Side-chain swaps in a minibinder against an NlpC/P60 domain

The target was an NlpC/P60 domain-containing protein from Negativicutes. Its binding site combined strands, loops and short stretches of helix, and a 74-residue helical minibinder was modelled against it. All structures and changes in binding described here were computed, and none was checked by experiment.

Target sequence: MIDYEDLIGIPFINHGRDRNVGFDCYGLVMEVYRRFGIELPEFTADWDDEDKINRIVQREAGSSAWRRVTAPLPVPCLVALRMGTPPGIVNHTGVYLGNGKFIHTRAKIGVCISRIDSPAWRGVIEGFYEYVGGKK

Starting binder sequence: QPSIEDLFIALLDAVEKDPQAEAQLRAVFREVQKADASELDSFLRLVEEVNAMGGEAAEKQQPILDEYYRRVFQ

Modelled complex:
């Protein structure tokens, strides 16, 4: 449905919001959602501030703007992940694109595609959320 | 378990002083990422493309592969 191939490889930049410069994890999420015609609210956190990221995620997950979803997963939906944190502490996000794939960005790699059923990723996904805040 | 992304990071670290080799690795990984392939097929393609590059990347790939196999298939 949307074109995302031009995003692959764009550098990770803390607080990045510009595809010509780079994205952080939420900056990429906002860009992908914009391509689906959805404007997400702005949130700012340092990429290594795991507690702040988790607080933002927990607050938004408990709000009326987001709905937790299970399979079959809608496209797009947010992928909430733990990257080296204890269970229950989300510090990383990506966007589900369908067909088992999600897009996200990581410091050394930049923007990349991973699979939700990969043994490496399956155990660190905390949940999936559909944005409903722009609906009336 | 280590991912294909972790293998790629290790390869990038192995060629840290060669910007041309780094650019080549990134181009290869980008093409592997566009393929709608299994994780194993993507891994094998990455290995083949690095071997085709030759040089320091190909030389340093073997111990990285040995570690990856131990961690994935143990």
């Amino acid at each position: 449905m949307i074109d995302y191939e031009d995003l692959i490889g764009i550098p990770f930049i803390n607080h990045g919001r510009d595809r010509n410069v780079g994205f952080d994890c939420y900056g990429l999420v906002m860009e992908v959602y914009r391509r689906f015609g959805i404007e997400l609210p702005e949130f700012t956190a340092d990429w290594d501030d795991e507690d702040k990221i988790n607080r933002i995620v927990q607050r938004e997950a408990g709000s009326s703007a987001w709905r937790r979803v299970t399979a079959p997963l809608p496209v797009p939906c947010l992928v909430a992940l733990r990257m080296g944190t204890p269970p229950g502490i989300v510090n990383h996000t990506g966007v589900y694109l369908g067909n088992g794939k999600f897009i996200h960005t990581r410091a050394k790699i930049g923007v990349c595609i991973s699979r939700i059923d990969s043994p490496a990723w399956r155990g660190v996904i905390e949940g999936f959320y559909e944005y409903v805040g722009g609906k009336k | 378990q280590p991912s294909i992304e972790d293998l790629f990071i290790a390869l990038l670290d192995a060629v840290e002083k060669d910007p041309q080799a780094e650019a080549q690795l990134r181009a290869v990984f980008r093409e592997v990422q566009k393929a709608d392939a299994s994780e194993l097929d993507s891994f094998l393609r990455l290995v083949e493309e690095v071997n085709a590059m030759g040089g320091e990347a190909a030389e340093k790939q073997q111990p990285i592969l040995d570690e990856y196999y131990r961690r994935v298939f143990q």

In the starting model, binder Glu5, Phe8, Ile9 and Phe29 surrounded target Ile109, while binder Asp6 and Asp13 formed salt bridges with target Arg106 and Lys108, respectively. The binder's second helix also reached target Glu5, Ile8, Cys112 and Ile113. Every swap below was made in the binder, and each mutant was compared with the parent, meaning the best design at that point.

1. What Glu5 to Lys, Leu12 to Ile, Phe29 to Trp and Gln33 to Ile produced was far weaker predicted binding, and the parent was retained. The mutant could not be placed reliably. Binder Glu5 had hydrogen-bonded to target Ser114, and binder Gln33 to the backbone of target Ile113. Charge reversal and the loss of an amide could have disrupted these bonds, but no swap was isolated.

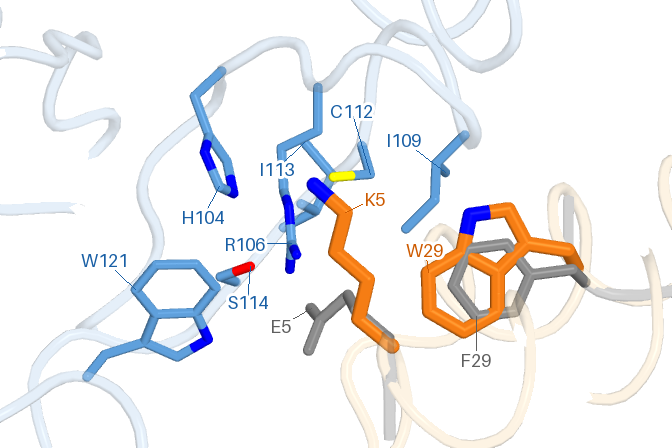
Glu5 to Lys and Phe29 to Trp laid onto the parent's pose near target Arg106, Ile109 and Ser114, with old side chains gray, new ones orange and target residues blue. These views use one predicted model apiece and draw its polar contacts as dashes; only those that persist from model to model count as bonds in the text.

2. With Ile9 to Glu, predicted affinity increased, and the mutant became the parent. On the first helix, the isoleucine had offered only nonpolar contact with target Ile109. Glutamate kept that contact, lay against target Lys108 and formed a salt bridge with target Arg106, while binder Glu5 gained contact with target Trp121. An acid on a flexible stem probably suited this mixture of basic and greasy neighbors.

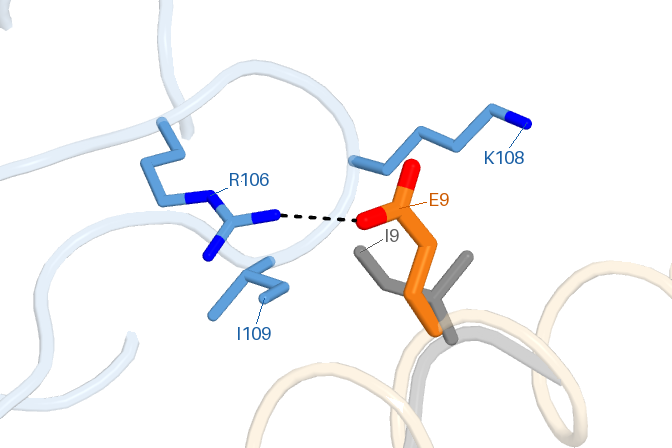
Ile9 to Glu beside target Arg106, Lys108 and Ile109.

3. Taken alone, the Leu12 to Phe mutant was expected to bind about as tightly as the parent, which stayed in place. Leucine had rested against target Lys108, whereas the ring met target Ile109, and binder Phe8 lost its own contact there. Binder Ser3 and Glu5 made additional contacts, so gains and losses may have cancelled.

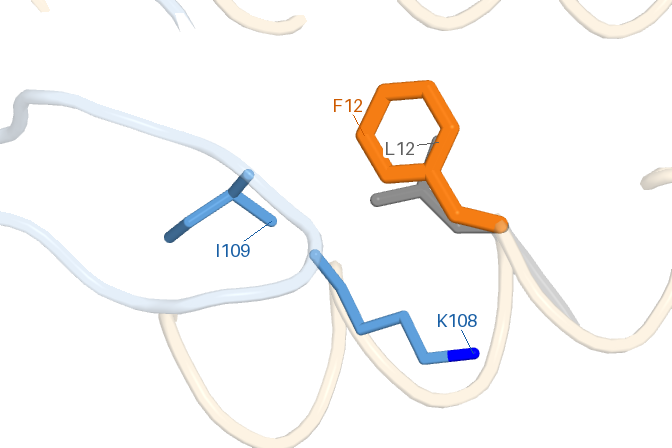
Leu12 to Phe beside target Lys108 and Ile109.

4. Pairing Leu12 to Phe with Arg30 to Leu produced much weaker predicted binding, and neither was kept. No dependable complex emerged. Binder Arg30, on the second helix, had lain against target Ile8. Because Phe12 alone had been tolerated, Leu30 or the combination was the likely cause; a greasy neighbor apparently did not guarantee that a greasy replacement would fit.

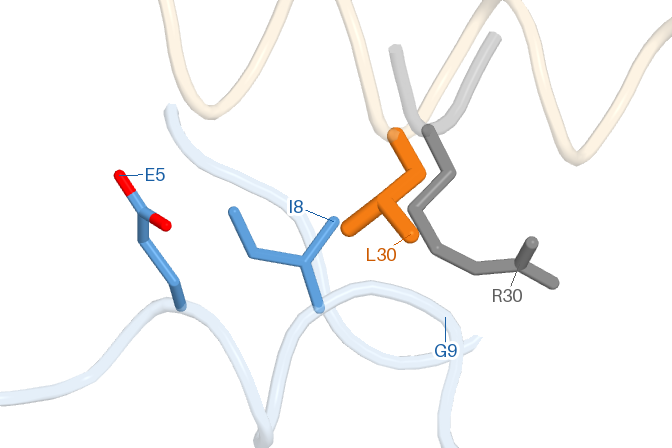
Arg30 to Leu laid onto the parent's pose near target Glu5, Ile8 and Gly9.

5. After Leu7 to Ala and Arg30 to His, computed affinity rose, and both swaps were carried forward. Position 7 had no persistent target contact in either form. Histidine preserved the contact with target Ile8 using a compact, polar ring, while binder Ser3 gained contact with target Trp121 and binder Phe29 with target Ile109. The helices may have seated better, although neither swap could be credited separately.

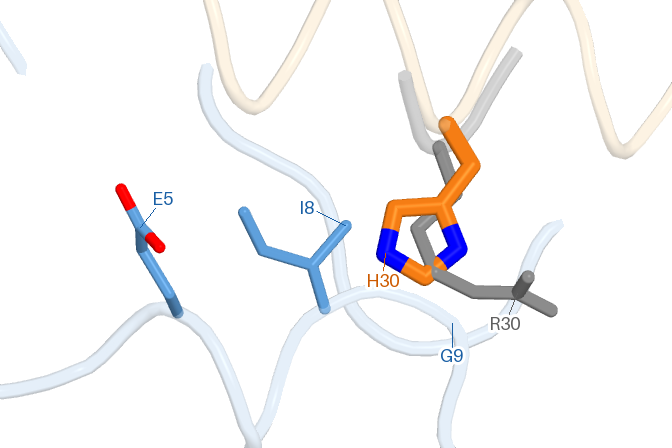
Arg30 to His near target Glu5, Ile8 and Gly9.

6. The mutant carrying Phe8 to Arg, Asp13 to Tyr, Gln33 to Tyr and Asp36 to Gln was predicted to bind far less tightly and was discarded. Its position on the target was uncertain. The swaps removed the acids paired with target Lys108 and Lys101, put a charge where a ring had met target Ile109, and replaced the amide bonded to target Ile113. Any of these could have contributed.

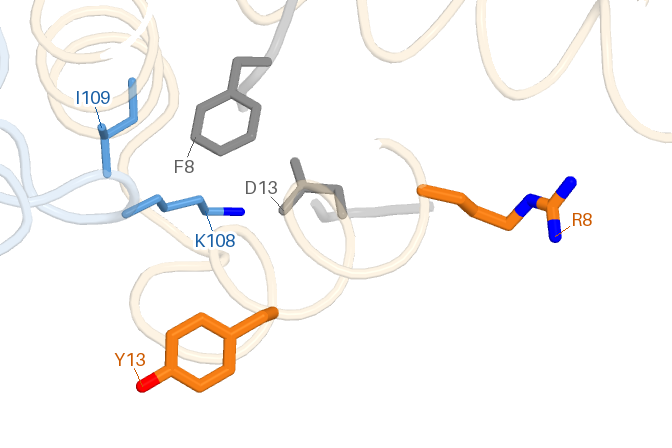
Asp13 to Tyr and Phe8 to Arg laid onto the parent's pose beside target Lys108 and Ile109.

7. What Gln1 to Glu, Phe8 to Tyr, Glu9 to Ala and Asp36 to Glu yielded was weaker modelled binding, leaving the parent unchanged. Binder Tyr8 still met target Ile109, and binder Glu36 still paired with target Lys101. Ala9, however, lost the salt bridge to target Arg106, and the binder's first residue left target Pro119. Contacts from binder Glu5, Arg26 and Phe29 also lapsed. Losing the acid at position 9 was a plausible but unisolated cause.

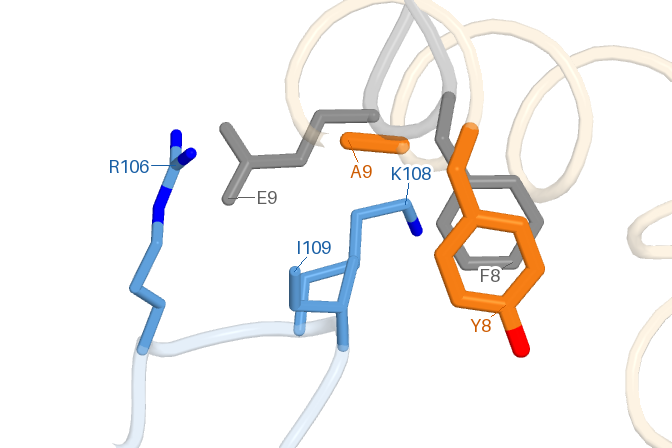
Glu9 to Ala and Phe8 to Tyr beside target Arg106, Lys108 and Ile109.

8. With Asp36 to Met, predicted affinity decreased, and the swap was dropped. From a binder loop, the aspartate had formed a salt bridge with target Lys101. Methionine lay against target Ile113 and Arg115 instead. This single swap suggested that the charge pair was worth more than the new packing.

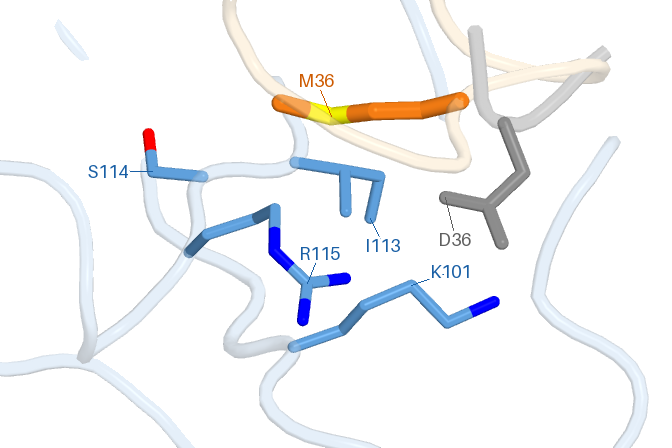
Asp36 to Met near target Lys101, Ile113, Ser114 and Arg115.

9. The mutant combining Phe8 to Trp and Arg26 to Trp was expected to bind much less tightly and was set aside. No reliable arrangement was found. Binder Phe8 had touched target Ile109, and binder Arg26 had hydrogen-bonded to the backbone of target Lys108. The bulky indoles may have crowded this region or cost that bond.

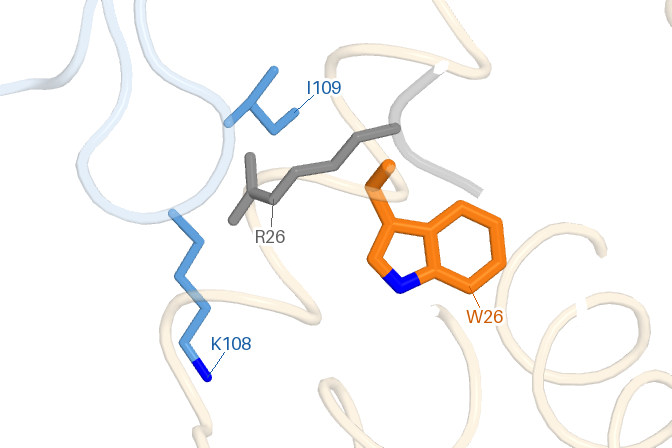
Arg26 to Trp laid onto the parent's pose beside target Lys108 and Ile109.

10. Gln1 to His with Glu39 to Ala produced weaker predicted binding, so the parent stood. Binder His1 touched target Ala120 as well as Pro119, but Ala39, on the third helix, could only rest against target Ser118, to which glutamate had hydrogen-bonded. Binder Lys34 and Ala37 gained polar interactions, while binder Asp13, Gln33 and Asp36 lost some packing. The missing hydrogen bond may have let the binder shift.

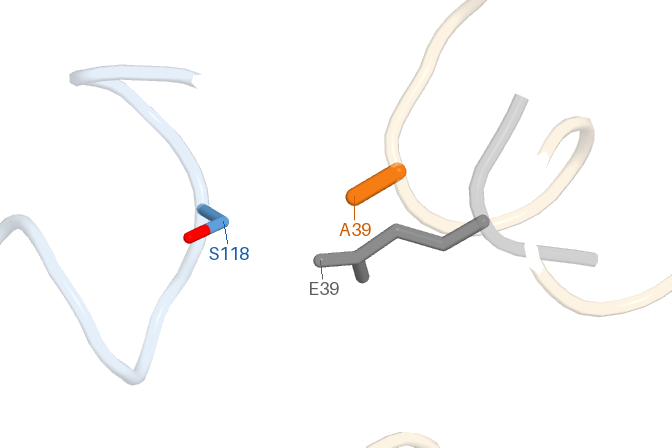
Glu39 to Ala beside target Ser118.

11. Following Phe8 to Leu and Lys34 to Glu, computed affinity fell sharply, and both were rejected. The mutant had no well-defined placement. Leucine removed the ring next to target Ile109. Binder Lys34 had only grazed target Glu5 and Ile8, but an acid there could have been repelled by that glutamate.

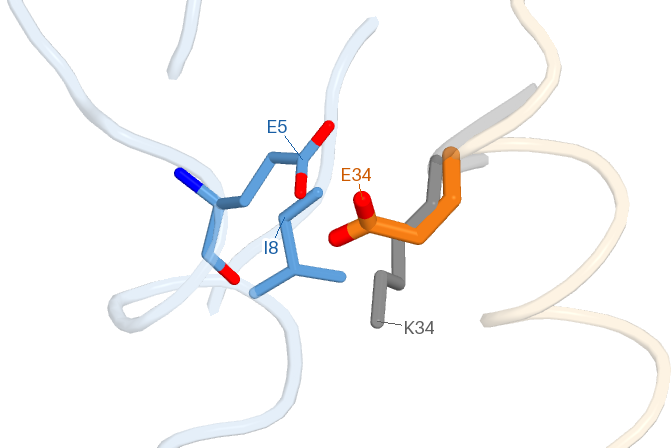
Lys34 to Glu laid onto the parent's pose near target Glu5 and Ile8.

12. The Glu5 to Asn and Gln33 to Arg mutant was predicted to bind far less tightly and was not retained. Its docking was unreliable. Binder Glu5 had hydrogen-bonded to target Ser114 and Trp121, which a shorter, neutral side chain might not span. Arginine may also have been too long for the space binder Gln33 occupied among target Ile8, Cys112 and Ile113.

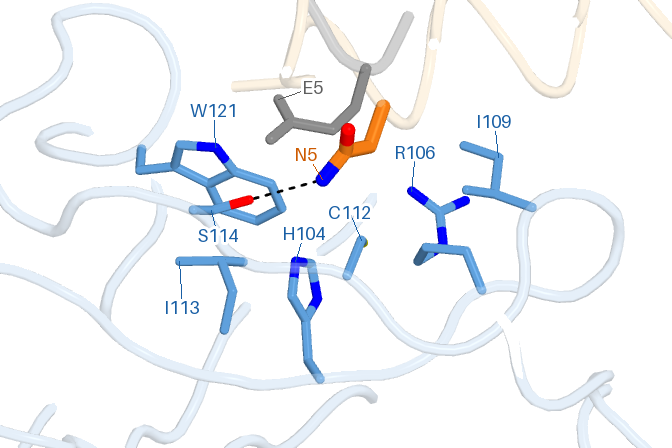
Glu5 to Asn among target residues including Arg106, Ile109, Ser114 and Trp121.

13. What Glu5 to Asp and Leu12 to Tyr gave was much weaker modelled binding, and the parent remained. The complex could not be modelled with confidence. Aspartate kept the charge but shortened the reach toward target Ser114 and Trp121. The earlier tolerance of Phe12 pointed toward position 5, although a tyrosine hydroxyl near target Lys108 could not be excluded as the cause.

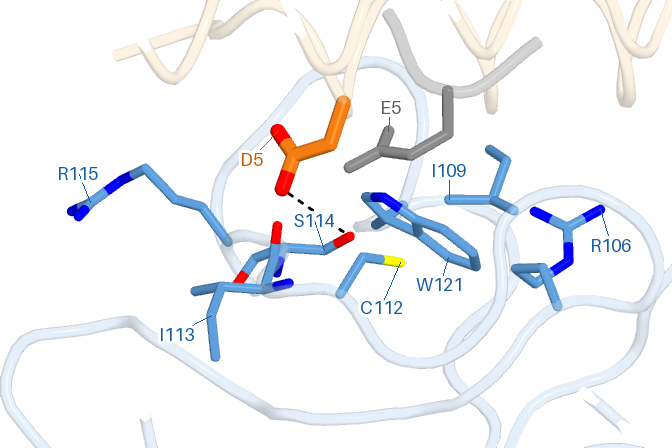
Glu5 to Asp among target residues including Arg106, Ile109, Ser114 and Trp121.

14. With Asp13 to Glu and Arg26 to Lys, predicted affinity dropped steeply, and neither swap was adopted. No trustworthy binding geometry was obtained. Both original residues had engaged target Lys108, the acid through a salt bridge and the arginine through a backbone hydrogen bond. As both charges were conserved, length or hydrogen-bond geometry probably mattered at one or both positions.

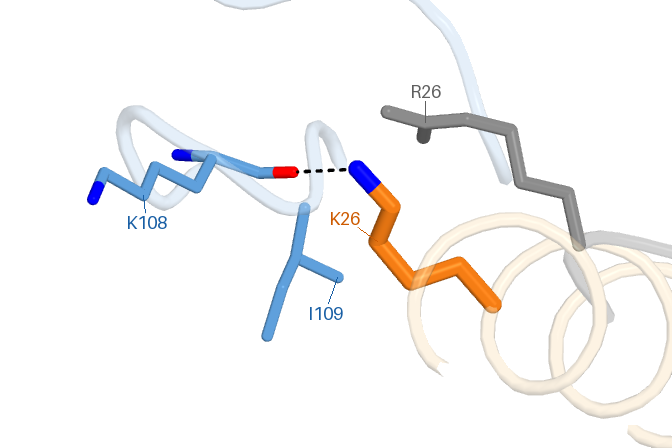
Arg26 to Lys beside target Lys108 and Ile109.

15. The mutant bearing Phe8 to Trp and Glu9 to Tyr was expected to bind far less tightly and was abandoned. Its orientation was unresolved. Tyrosine could not reproduce the salt bridge to target Arg106, and adjacent large rings may have crowded target Ile109.

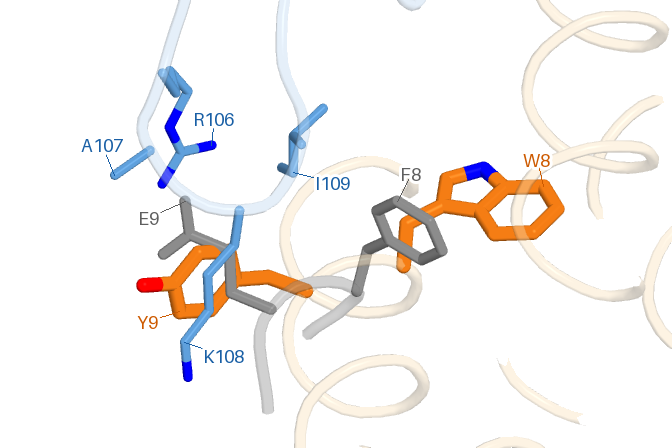
Glu9 to Tyr and Phe8 to Trp near target Arg106, Ala107, Lys108 and Ile109.

16. Arg26 to His with His30 to Met produced much weaker predicted binding, and the parent was kept. The model gave no credible placement. Histidine may have been too short to reach the backbone of target Lys108, while methionine replaced the polar ring against target Ile8. Their effects could not be separated.

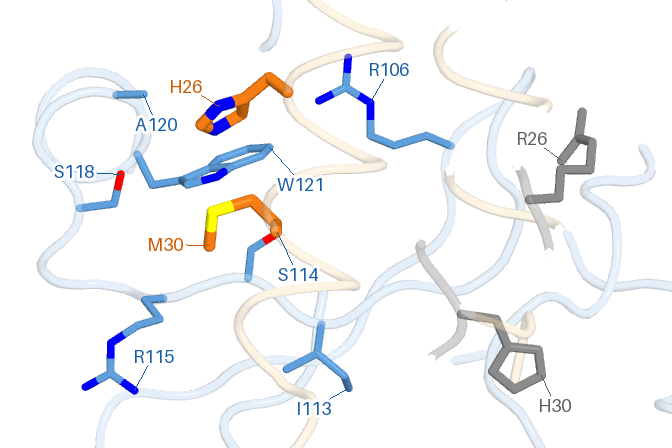
His30 to Met and Arg26 to His laid onto the parent's pose, with target residues including Arg106, Ile113, Ser114 and Trp121.

17. After Lys34 to Leu and Ala52 to Arg, computed affinity increased, and this mutant became the parent. On the second helix, leucine settled against target Glu5, which lysine had only brushed. Position 52, on the third helix, had no lasting target contact before or after. Closer packing may have helped, but an indirect effect of Arg52 was also possible.

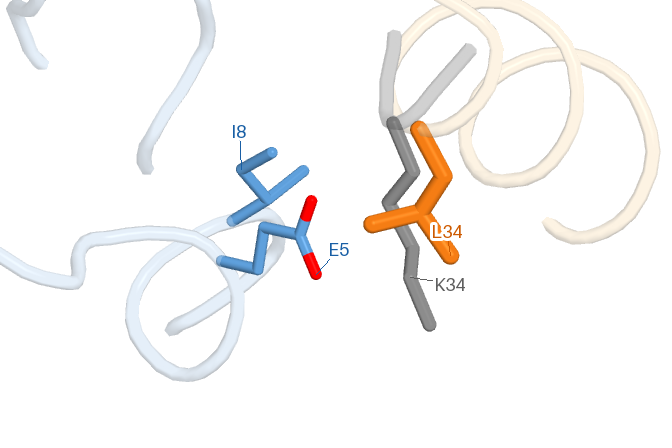
Lys34 to Leu beside target Glu5 and Ile8.

18. The mutant with Asp6 to Glu, Lys17 to Asp, Ser42 to Thr and Gln61 to Met was predicted to bind more tightly, and all were kept. Binder Glu6 only skimmed target Arg106, giving up the aspartate's salt bridge, and the other positions made no consistent target contact. The contacts did not explain the gain.

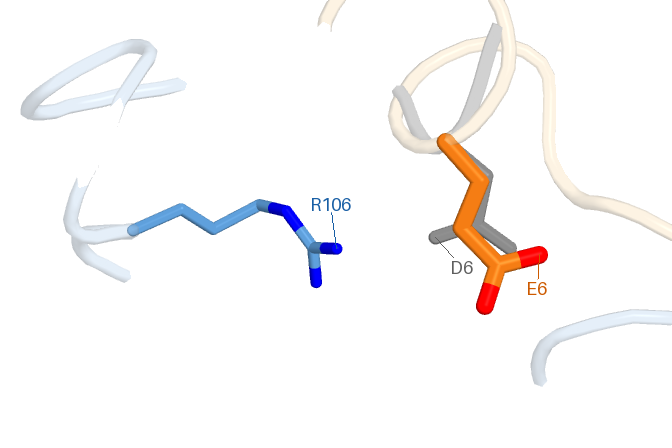
Asp6 to Glu beside target Arg106.

This last mutant was the best overall, with a confidently modelled interface and far stronger predicted binding than the starting design. Its His30 also hydrogen-bonded to the backbone of target Ile8.

Final binder sequence: QPSIEEAFEALLDAVEDDPQAEAQLRAVFHEVQLADASELDTFLRLVEEVNRMGGEAAEKMQPILDEYYRRVFQ

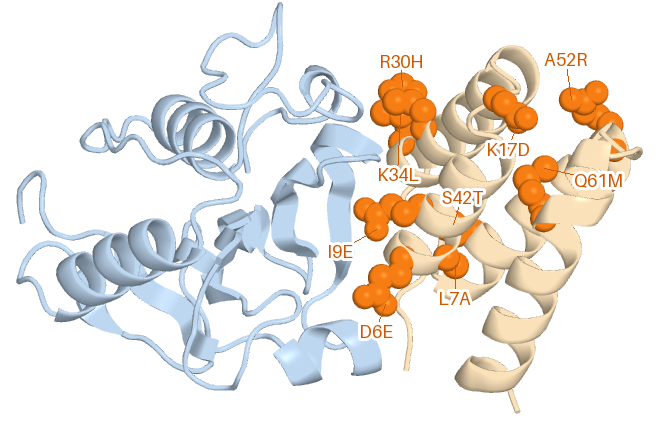
The whole final complex, with the target pale blue, the binder pale orange and side chains that differ from the start as orange spheres.

The predictions favored a binder that enclosed target Ile109 with Phe8 and Phe29 and met the surrounding basic residues with acids: Glu9 for target Arg106, Asp13 for target Lys108 and Asp36 for target Lys101. Single swaps supported the acids at positions 9 and 36 most directly, whereas the salt bridge from position 6 appeared dispensable. On evidence from combined swaps, the models also favored keeping the binder's hydrogen bonds, from Glu5 to target Ser114 and Trp121, from Arg26 and Gln33 to the target backbone, and from Glu39 to target Ser118. Histidine at binder position 30 and leucine at 34 accompanied gains, and position 12 accepted leucine or phenylalanine.

The changes to avoid, as far as the predictions showed, were trading paired acids for uncharged side chains, introducing tryptophan around target Ile109, and altering the reach of binder residues 5, 13, 26 and 33, even with the charge preserved.